Nanobody design against archaeal ribosomal protein uS17

A glutamate on a strand of the target, the archaeal small ribosomal subunit protein uS17, stood out in this site: in the starting model, a lysine and tyrosines from the nanobody converged on it. Every structure and outcome described here was computed rather than measured, so all conclusions about binding are predictions.

Target sequence: MARDIGLNVPVPETDCSDVNCPFHGTLPVRGQVITGKVVSDKMTGSIVVQRDYLHFVRKYQRYEKRSSKIHAHNPPCLHARVGDMVSIAECRPISKTKTYVVVEVNRS

Starting nanobody: QVQLVESGGGLVQAGGSLRLSCAASGFDHEIEKDAWYRQAPGKEREWVAAIYPITGTTKYADSVKGRFTISRDNAKNTVYLQMNSLKPEDTAVYYCYVLSNRFYWGQGTQVTVSA

In silico complex, binder last:
Amino acid sequence: MARDIGLNVPVPETDCSDVNCPFHGTLPVRGQVITGKVVSDKMTGSIVVQRDYLHFVRKYQRYEKRSSKIHAHNPPCLHARVGDMVSIAECRPISKTKTYVVVEVNRS
Amino acid sequence: QVQLVESGGGLVQAGGSLRLSCAASGFDHEIEKDAWYRQAPGKEREWVAAIYPITGTTKYADSVKGRFTISRDNAKNTVYLQMNSLKPEDTAVYYCYVLSNRFYWGQGTQVTVSA
Repeated sequence: MARDIGLNVPVPETDCSDVNCPFHGTLPVRGQVITGKVVSDKMTGSIVVQRDYLHFVRKYQRYEKRSSKIHAHNPPCLHARVGDMVSIAECRPISKTKTYVVVEVNRS
Repeated sequence: QVQLVESGGGLVQAGGSLRLSCAASGFDHEIEKDAWYRQAPGKEREWVAAIYPITGTTKYADSVKGRFTISRDNAKNTVYLQMNSLKPEDTAVYYCYVLSNRFYWGQGTQVTVSA
């Protein structure tokens, strides 16, 4: 049974038993929610998310498109795959490089 | 103060079209995502379409692909859902849904498609 994670996001359609699921486990989420495209799903329970953003370059008085890669926990109930757009929320470090968790998926 | 104001709902015959609008104001952060959800009587709320303003990426639920188009007017800070070839199954309350640091919901607008 999914718990309220305090983000006003729809709960996942399926249940899971992942202790690191914000909906079905005990992982609290907080901070900023950001979006990106899943570019890797090679490891069980983890994804790599590419976040594109605009950076204003004062020297040229214009915006440049830039990107970064973010490692996120991928709960089984959401099961994000390469090509999906995801919303990810900040959480405590699940591992050294994994400080975000998927809270919403829009399928490719 | 954040506001989402939906409009454009109504009654239409099957095969017809409607355009929904969601005017957004009062946001202190960049809008990461706009989306439409819908809820038919006795059913759970379901996702319909999304647009990601920075990249212009759009996504659609399978049930509406080819019939619905989500778009955004950045100058008006307004997101649209153009609904063509409407079917009775599209009857629902349609909700605007915005991600800007947090998720926000509109109050909903009724769409009714008669046979």

Numbering runs sequentially along each chain and follows no antibody scheme. That glutamate, the target's Glu104, formed a salt bridge with the binder's CDR1 Lys33, while the binder's Glu32 paired with target Arg51. CDR2 covered the target's Met85, and CDR3 lay against its Val33 and N-terminal loop. Each trial edited the parent sequence, meaning the best design up to that point, and was compared with it.

Trial 1. Lys59 to Gln, in CDR2, scored level with the parent sequence and was not kept. The lysine had hydrogen bonded to the backbone of target Gly83. Glutamine bonded to the backbone of target Asn106 instead and still touched Met85, suggesting that a long polar side chain served here with or without a charge.

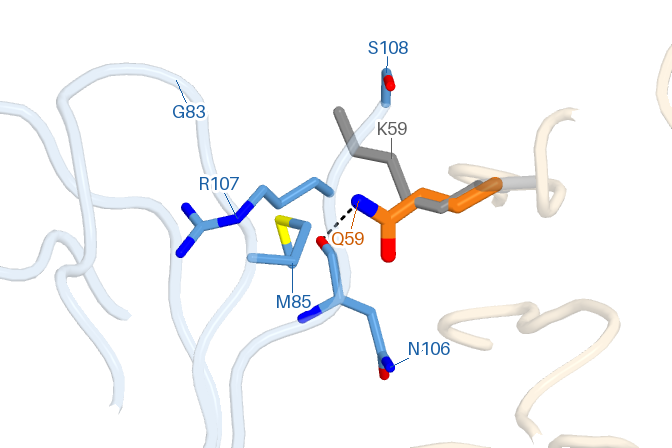
Lys59 to Gln near target Gly83, Met85 and Asn106, with the old side chain gray, the new one orange and target residues blue. Dashes in these pictures mark polar contacts in a single prediction; the text goes by what most predictions agree on, which may be fewer bonds.

Trial 2. Glu32 to Ser in CDR1, with Thr55 to Arg in CDR2, had a strongly negative predicted effect and was discarded. No reliable binding pose emerged. The glutamate had engaged target Thr35 and Arg51, and the threonine had rested on target Asp52. This trial alone could not separate the two edits.

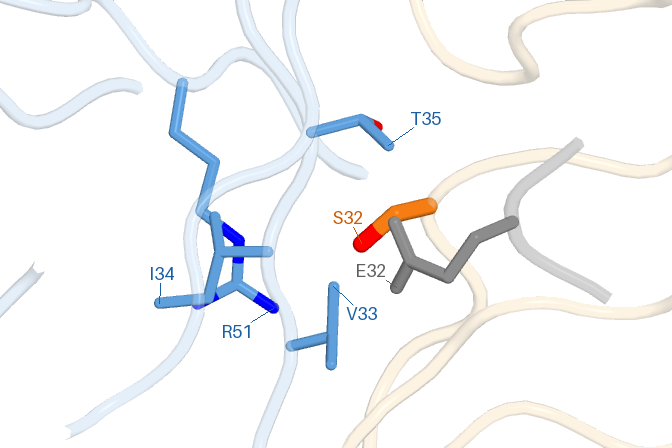
Glu32 to Ser beside target Thr35 and Arg51.

Trial 3. Lys33 to Tyr scored far below the parent sequence, which stood. The lysine had paired with target Glu104 and hydrogen bonded to Asn106. Tyrosine offers a hydroxyl but no positive charge, which may be why the variant could not be placed with confidence.

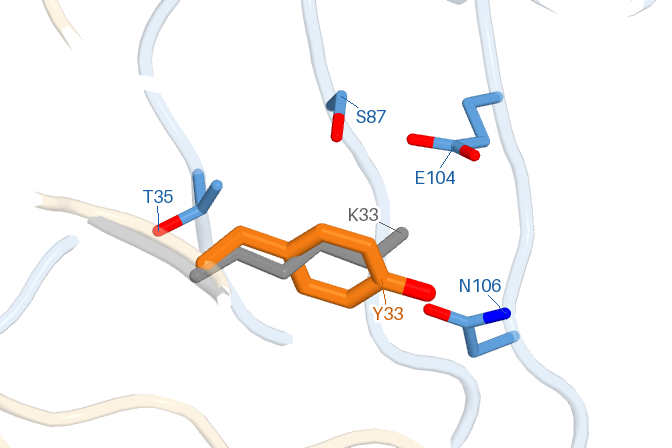
Lys33 to Tyr, overlaid on the parent's pose, near target Glu104 and Asn106.

Trial 4. For Tyr97 to Glu, in CDR3, the predicted effect was strongly negative, and the edit was dropped. The tyrosine had lain against target Pro10 and hydrogen bonded to Glu104. The pose became uncertain, plausibly because the new carboxylate would repel that glutamate.

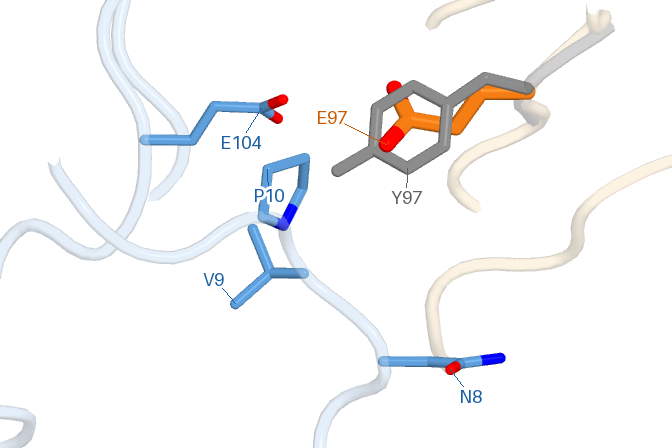
Tyr97 to Glu, overlaid on the parent's pose, near target Pro10 and Glu104.

Trial 5. Thr55 to Ala with Tyr97 to Thr scored above the parent sequence, and both edits were carried forward. Ala55 only grazed target Asp52, Lys65 and Met85, and Thr97 made no consistent contact. Elsewhere, the binder's Lys33 gained a hydrogen bond to target Ser87 and its Ile54 met target Asp52 and Leu54, while some contacts with the N-terminal loop disappeared. Smaller side chains may have let the binder settle differently, but neither edit could be credited alone.

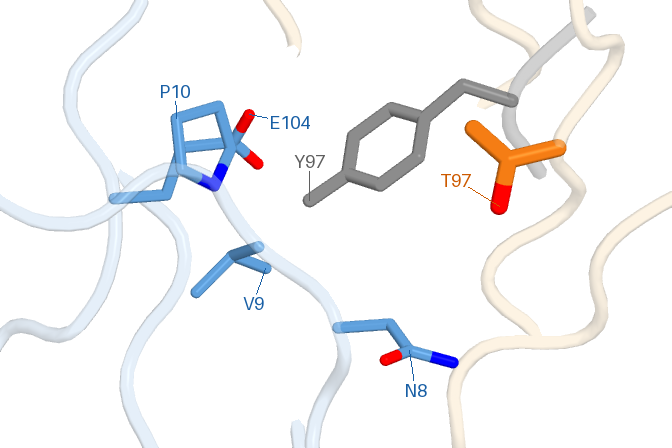
Tyr97 to Thr near target Pro10 and Glu104.

Trial 6. Phe103 to Ser, in CDR3, fell far below the parent sequence and was rejected. The ring had covered the target's Leu7, Val9 and Val33. A small polar serine would probably leave this hydrophobic patch exposed, and no dependable pose remained.

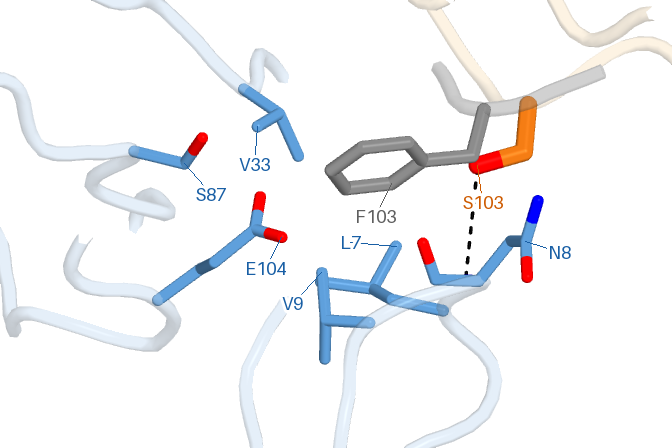
Phe103 to Ser facing target Leu7, Val9 and Val33.

Trial 7. Ala55 to Tyr had a neutral predicted effect, so alanine stayed. The much larger tyrosine hydrogen bonded to the backbone of target Thr35 and Asp52 and lay against Gly36, Arg51 and Met85. The binder's Ile54, however, lost touch with target Leu54, which may have offset the added contacts.

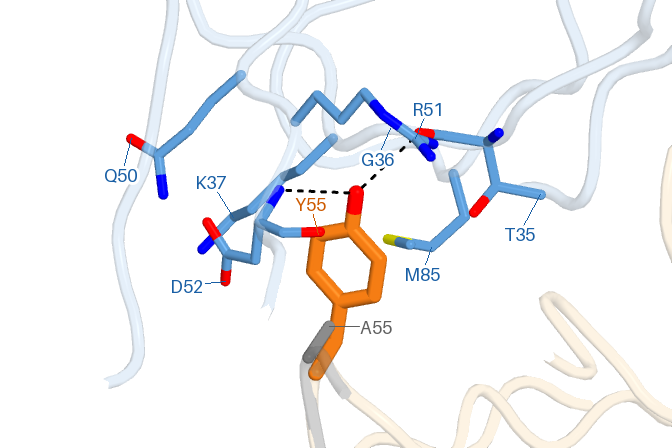
Ala55 to Tyr among target Thr35, Arg51, Asp52 and Met85.

Trial 8. Lys33 to Phe scored far below the parent sequence and was set aside. Phenylalanine can neither pair with target Glu104 nor hydrogen bond to Ser87 and Asn106 as the lysine had, a likely reason that the pose became unreliable.

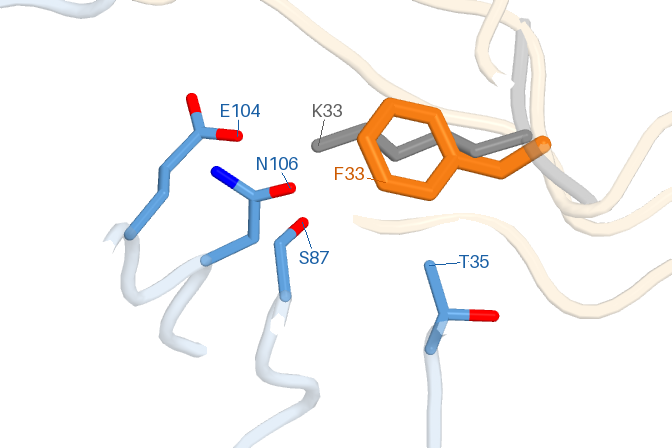
Lys33 to Phe, overlaid on the parent's pose, near target Ser87, Glu104 and Asn106.

Trial 9. The predicted effect of Lys33 to Pro was strongly negative, and lysine was retained. Again no convincing complex formed. Proline also constrains the backbone, but what it shared with tyrosine and phenylalanine was the absence of a positive charge to meet target Glu104.

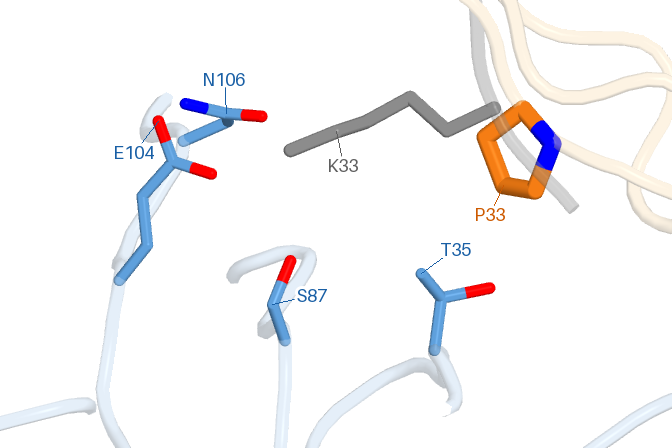
Lys33 to Pro, overlaid on the parent's pose, near target Ser87, Glu104 and Asn106.

Trial 10. Ser100 to Ala, in CDR3, left the prediction essentially unchanged and was not adopted. Neither side chain made lasting contact with the target, so the hydroxyl apparently contributed little.

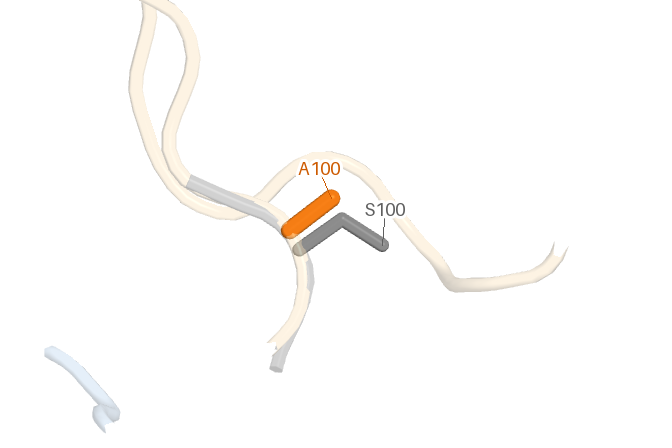
Ser100 to Ala, with no target residue near enough to be drawn.

Trial 11. Asn101 to Tyr, in CDR3, scored about the same as the parent sequence, which was kept. Both residues touched target Gln32 and formed a backbone-to-backbone hydrogen bond with target Val33, and the ring also reached Gly31. The position seemed to work mainly through its backbone.

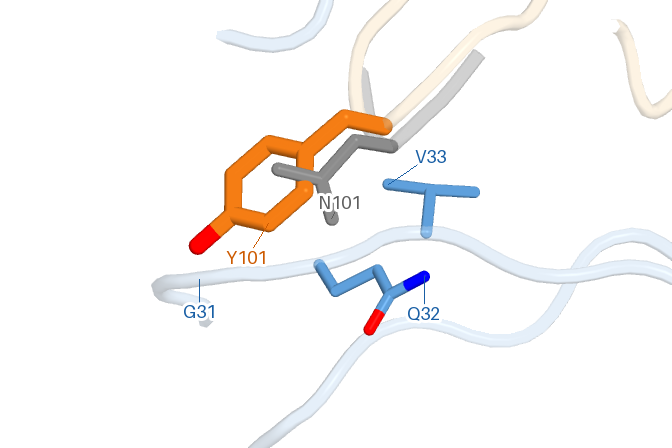
Asn101 to Tyr beside target Gly31, Gln32 and Val33.

Trial 12. Phe103 to Ile had a positive predicted effect and entered the parent sequence. Isoleucine kept the contact with target Val33 but gave up Leu7 and Val9, while the binder's Lys33 came against target Thr35. The contacts did not clearly explain the gain, though a compact hydrophobic side chain may fit better than a ring.

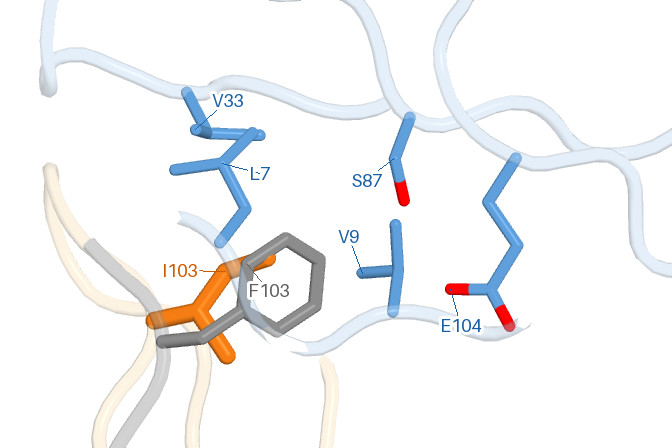
Phe103 to Ile near target Leu7, Val9 and Val33.

Trial 13. Glu32 to Ser, this time alone, scored far below the parent sequence and was discarded, leaving no trustworthy pose. The glutamate had touched target Ile34, hydrogen bonded to Thr35 and paired with Arg51. Serine, short and uncharged, cannot form that salt bridge. This edit could therefore have accounted for trial 2, leaving the effect of arginine at binder position 55 unknown.

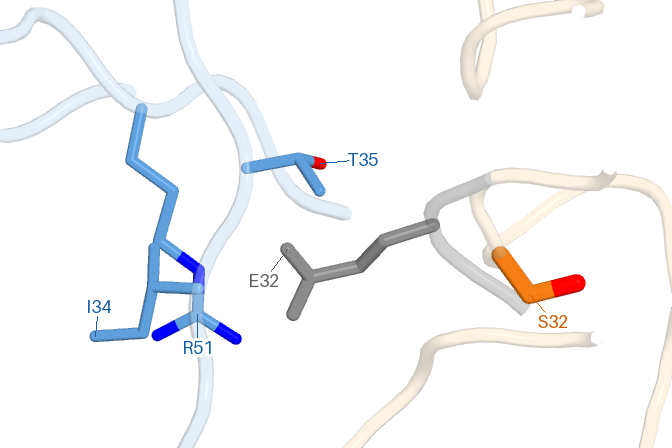
Glu32 to Ser near target Ile34, Thr35 and Arg51.

Trial 14. With Ile103 to Pro, the predicted effect was strongly negative, so isoleucine remained. Proline touched target Leu7 instead of Val33, and the binder's framework Tyr37 no longer packed against target Glu104. Serine, phenylalanine, isoleucine and proline together suggested that this position needed a hydrophobic side chain reaching target Val33, although proline may also have distorted the loop.

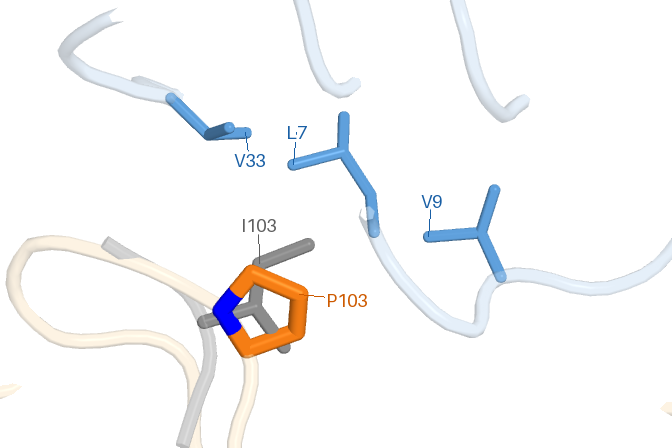
Ile103 to Pro near target Leu7, Val9 and Val33.

Trial 15. Tyr52 to Trp, in CDR2, scored above the parent sequence and was carried forward. Tyrosine had rested on target Thr35 and Met85 and hydrogen bonded to Asn106. Tryptophan packed against all of these and hydrogen bonded to Thr35, its broader ring probably covering the strands better. The backbone of binder Tyr60 gained a bond to target Ser108. The binder's Glu32 lost its hydrogen bonds to Thr35 but kept its salt bridge, hinting that charge was its main contribution.

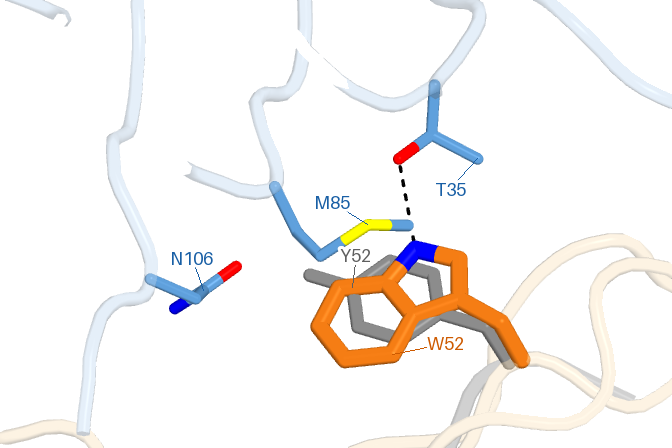
Tyr52 to Trp against target Thr35, Met85 and Asn106.

Trial 16. Ile54 to Lys, in CDR2, landed far below the parent sequence and was not kept. Isoleucine had nestled against target Asp52, Tyr53 and Leu54. Despite the nearby aspartate, lysine yielded no credible pose, perhaps because its charge suited neither the nonpolar packing nor the neighbouring target Lys65.

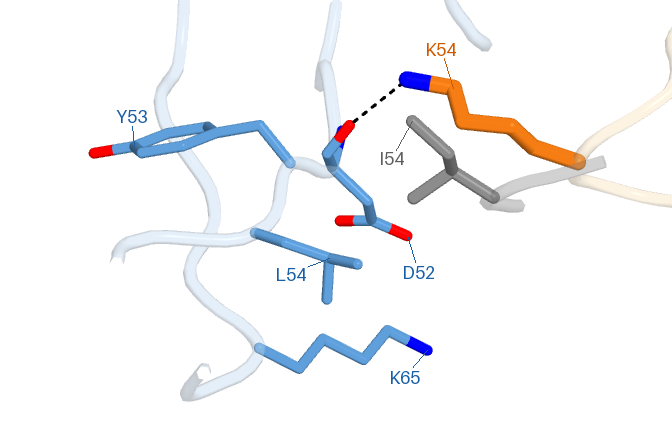
Ile54 to Lys near target Asp52, Tyr53, Leu54 and Lys65.

Trial 17. Leu99 to Gly, in CDR3, had a strongly negative predicted effect and was dropped. Leucine had spanned target Val33, Ile34 and Thr35. Removing the side chain probably left a gap and loosened the loop, and the pose was no longer well defined.

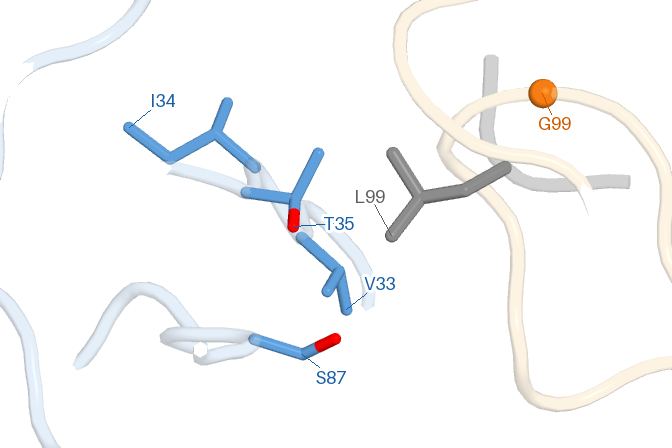
Leu99 to Gly, overlaid on the parent's pose, near target Val33, Ile34 and Thr35.

Trial 18. Leu99 to Gln scored on a par with the parent sequence, so leucine stayed. Glutamine lost target Ile34 but still lay on Val33 and Thr35 and added a hydrogen bond to Ser87. Set beside glycine, it suggested that filling this space mattered more than being strictly hydrophobic.

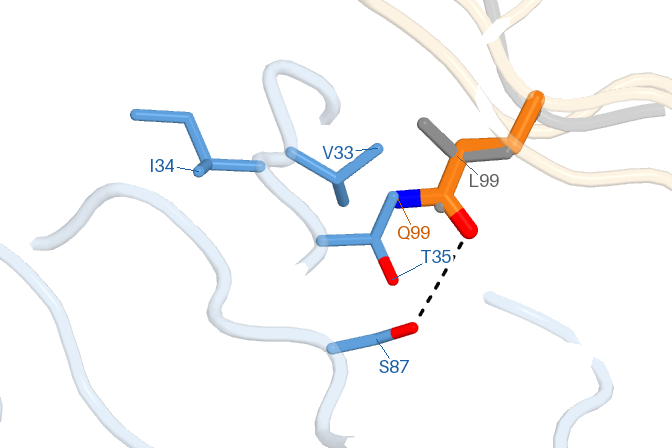
Leu99 to Gln near target Val33, Thr35 and Ser87.

The best design came from trial 15 and carried Tyr52 to Trp, Thr55 to Ala, Tyr97 to Thr and Phe103 to Ile. It scored far above the starting nanobody, with a confidently predicted interface.

Final nanobody: QVQLVESGGGLVQAGGSLRLSCAASGFDHEIEKDAWYRQAPGKEREWVAAIWPIAGTTKYADSVKGRFTISRDNAKNTVYLQMNSLKPEDTAVYYCTVLSNRIYWGQGTQVTVSA

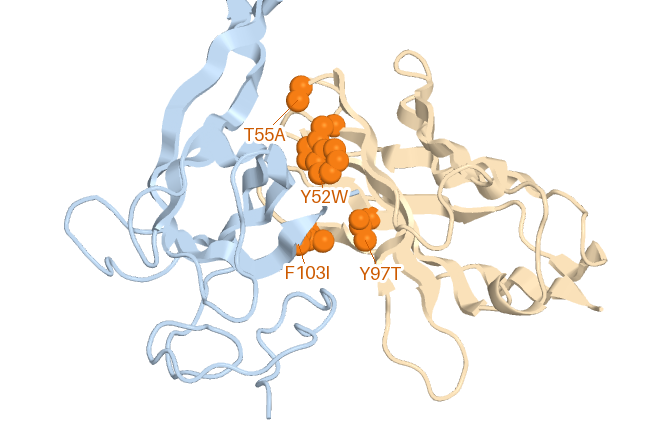
The final complex, with the target pale blue, the binder pale orange and side chains that differ from the start as orange spheres.

Against this target, the predictions favored two complementary charges: binder Lys33 facing target Glu104, and binder Glu32 facing target Arg51. Around them, they favored a broad aromatic at binder position 52 over target Thr35, Met85 and Asn106, and a hydrophobic residue at 54 against target Tyr53 and Leu54. Target Val33 was best served by a compact hydrophobic side chain at binder position 103 and one of roughly leucine's size at 99. Small residues at 55 and 97 helped as a pair, and binder positions 59, 100 and 101 tolerated the substitutions tried. The predictions argued against removing either charge, placing an acid at 97 or a lysine at 54, emptying position 99, or putting serine or proline at 103.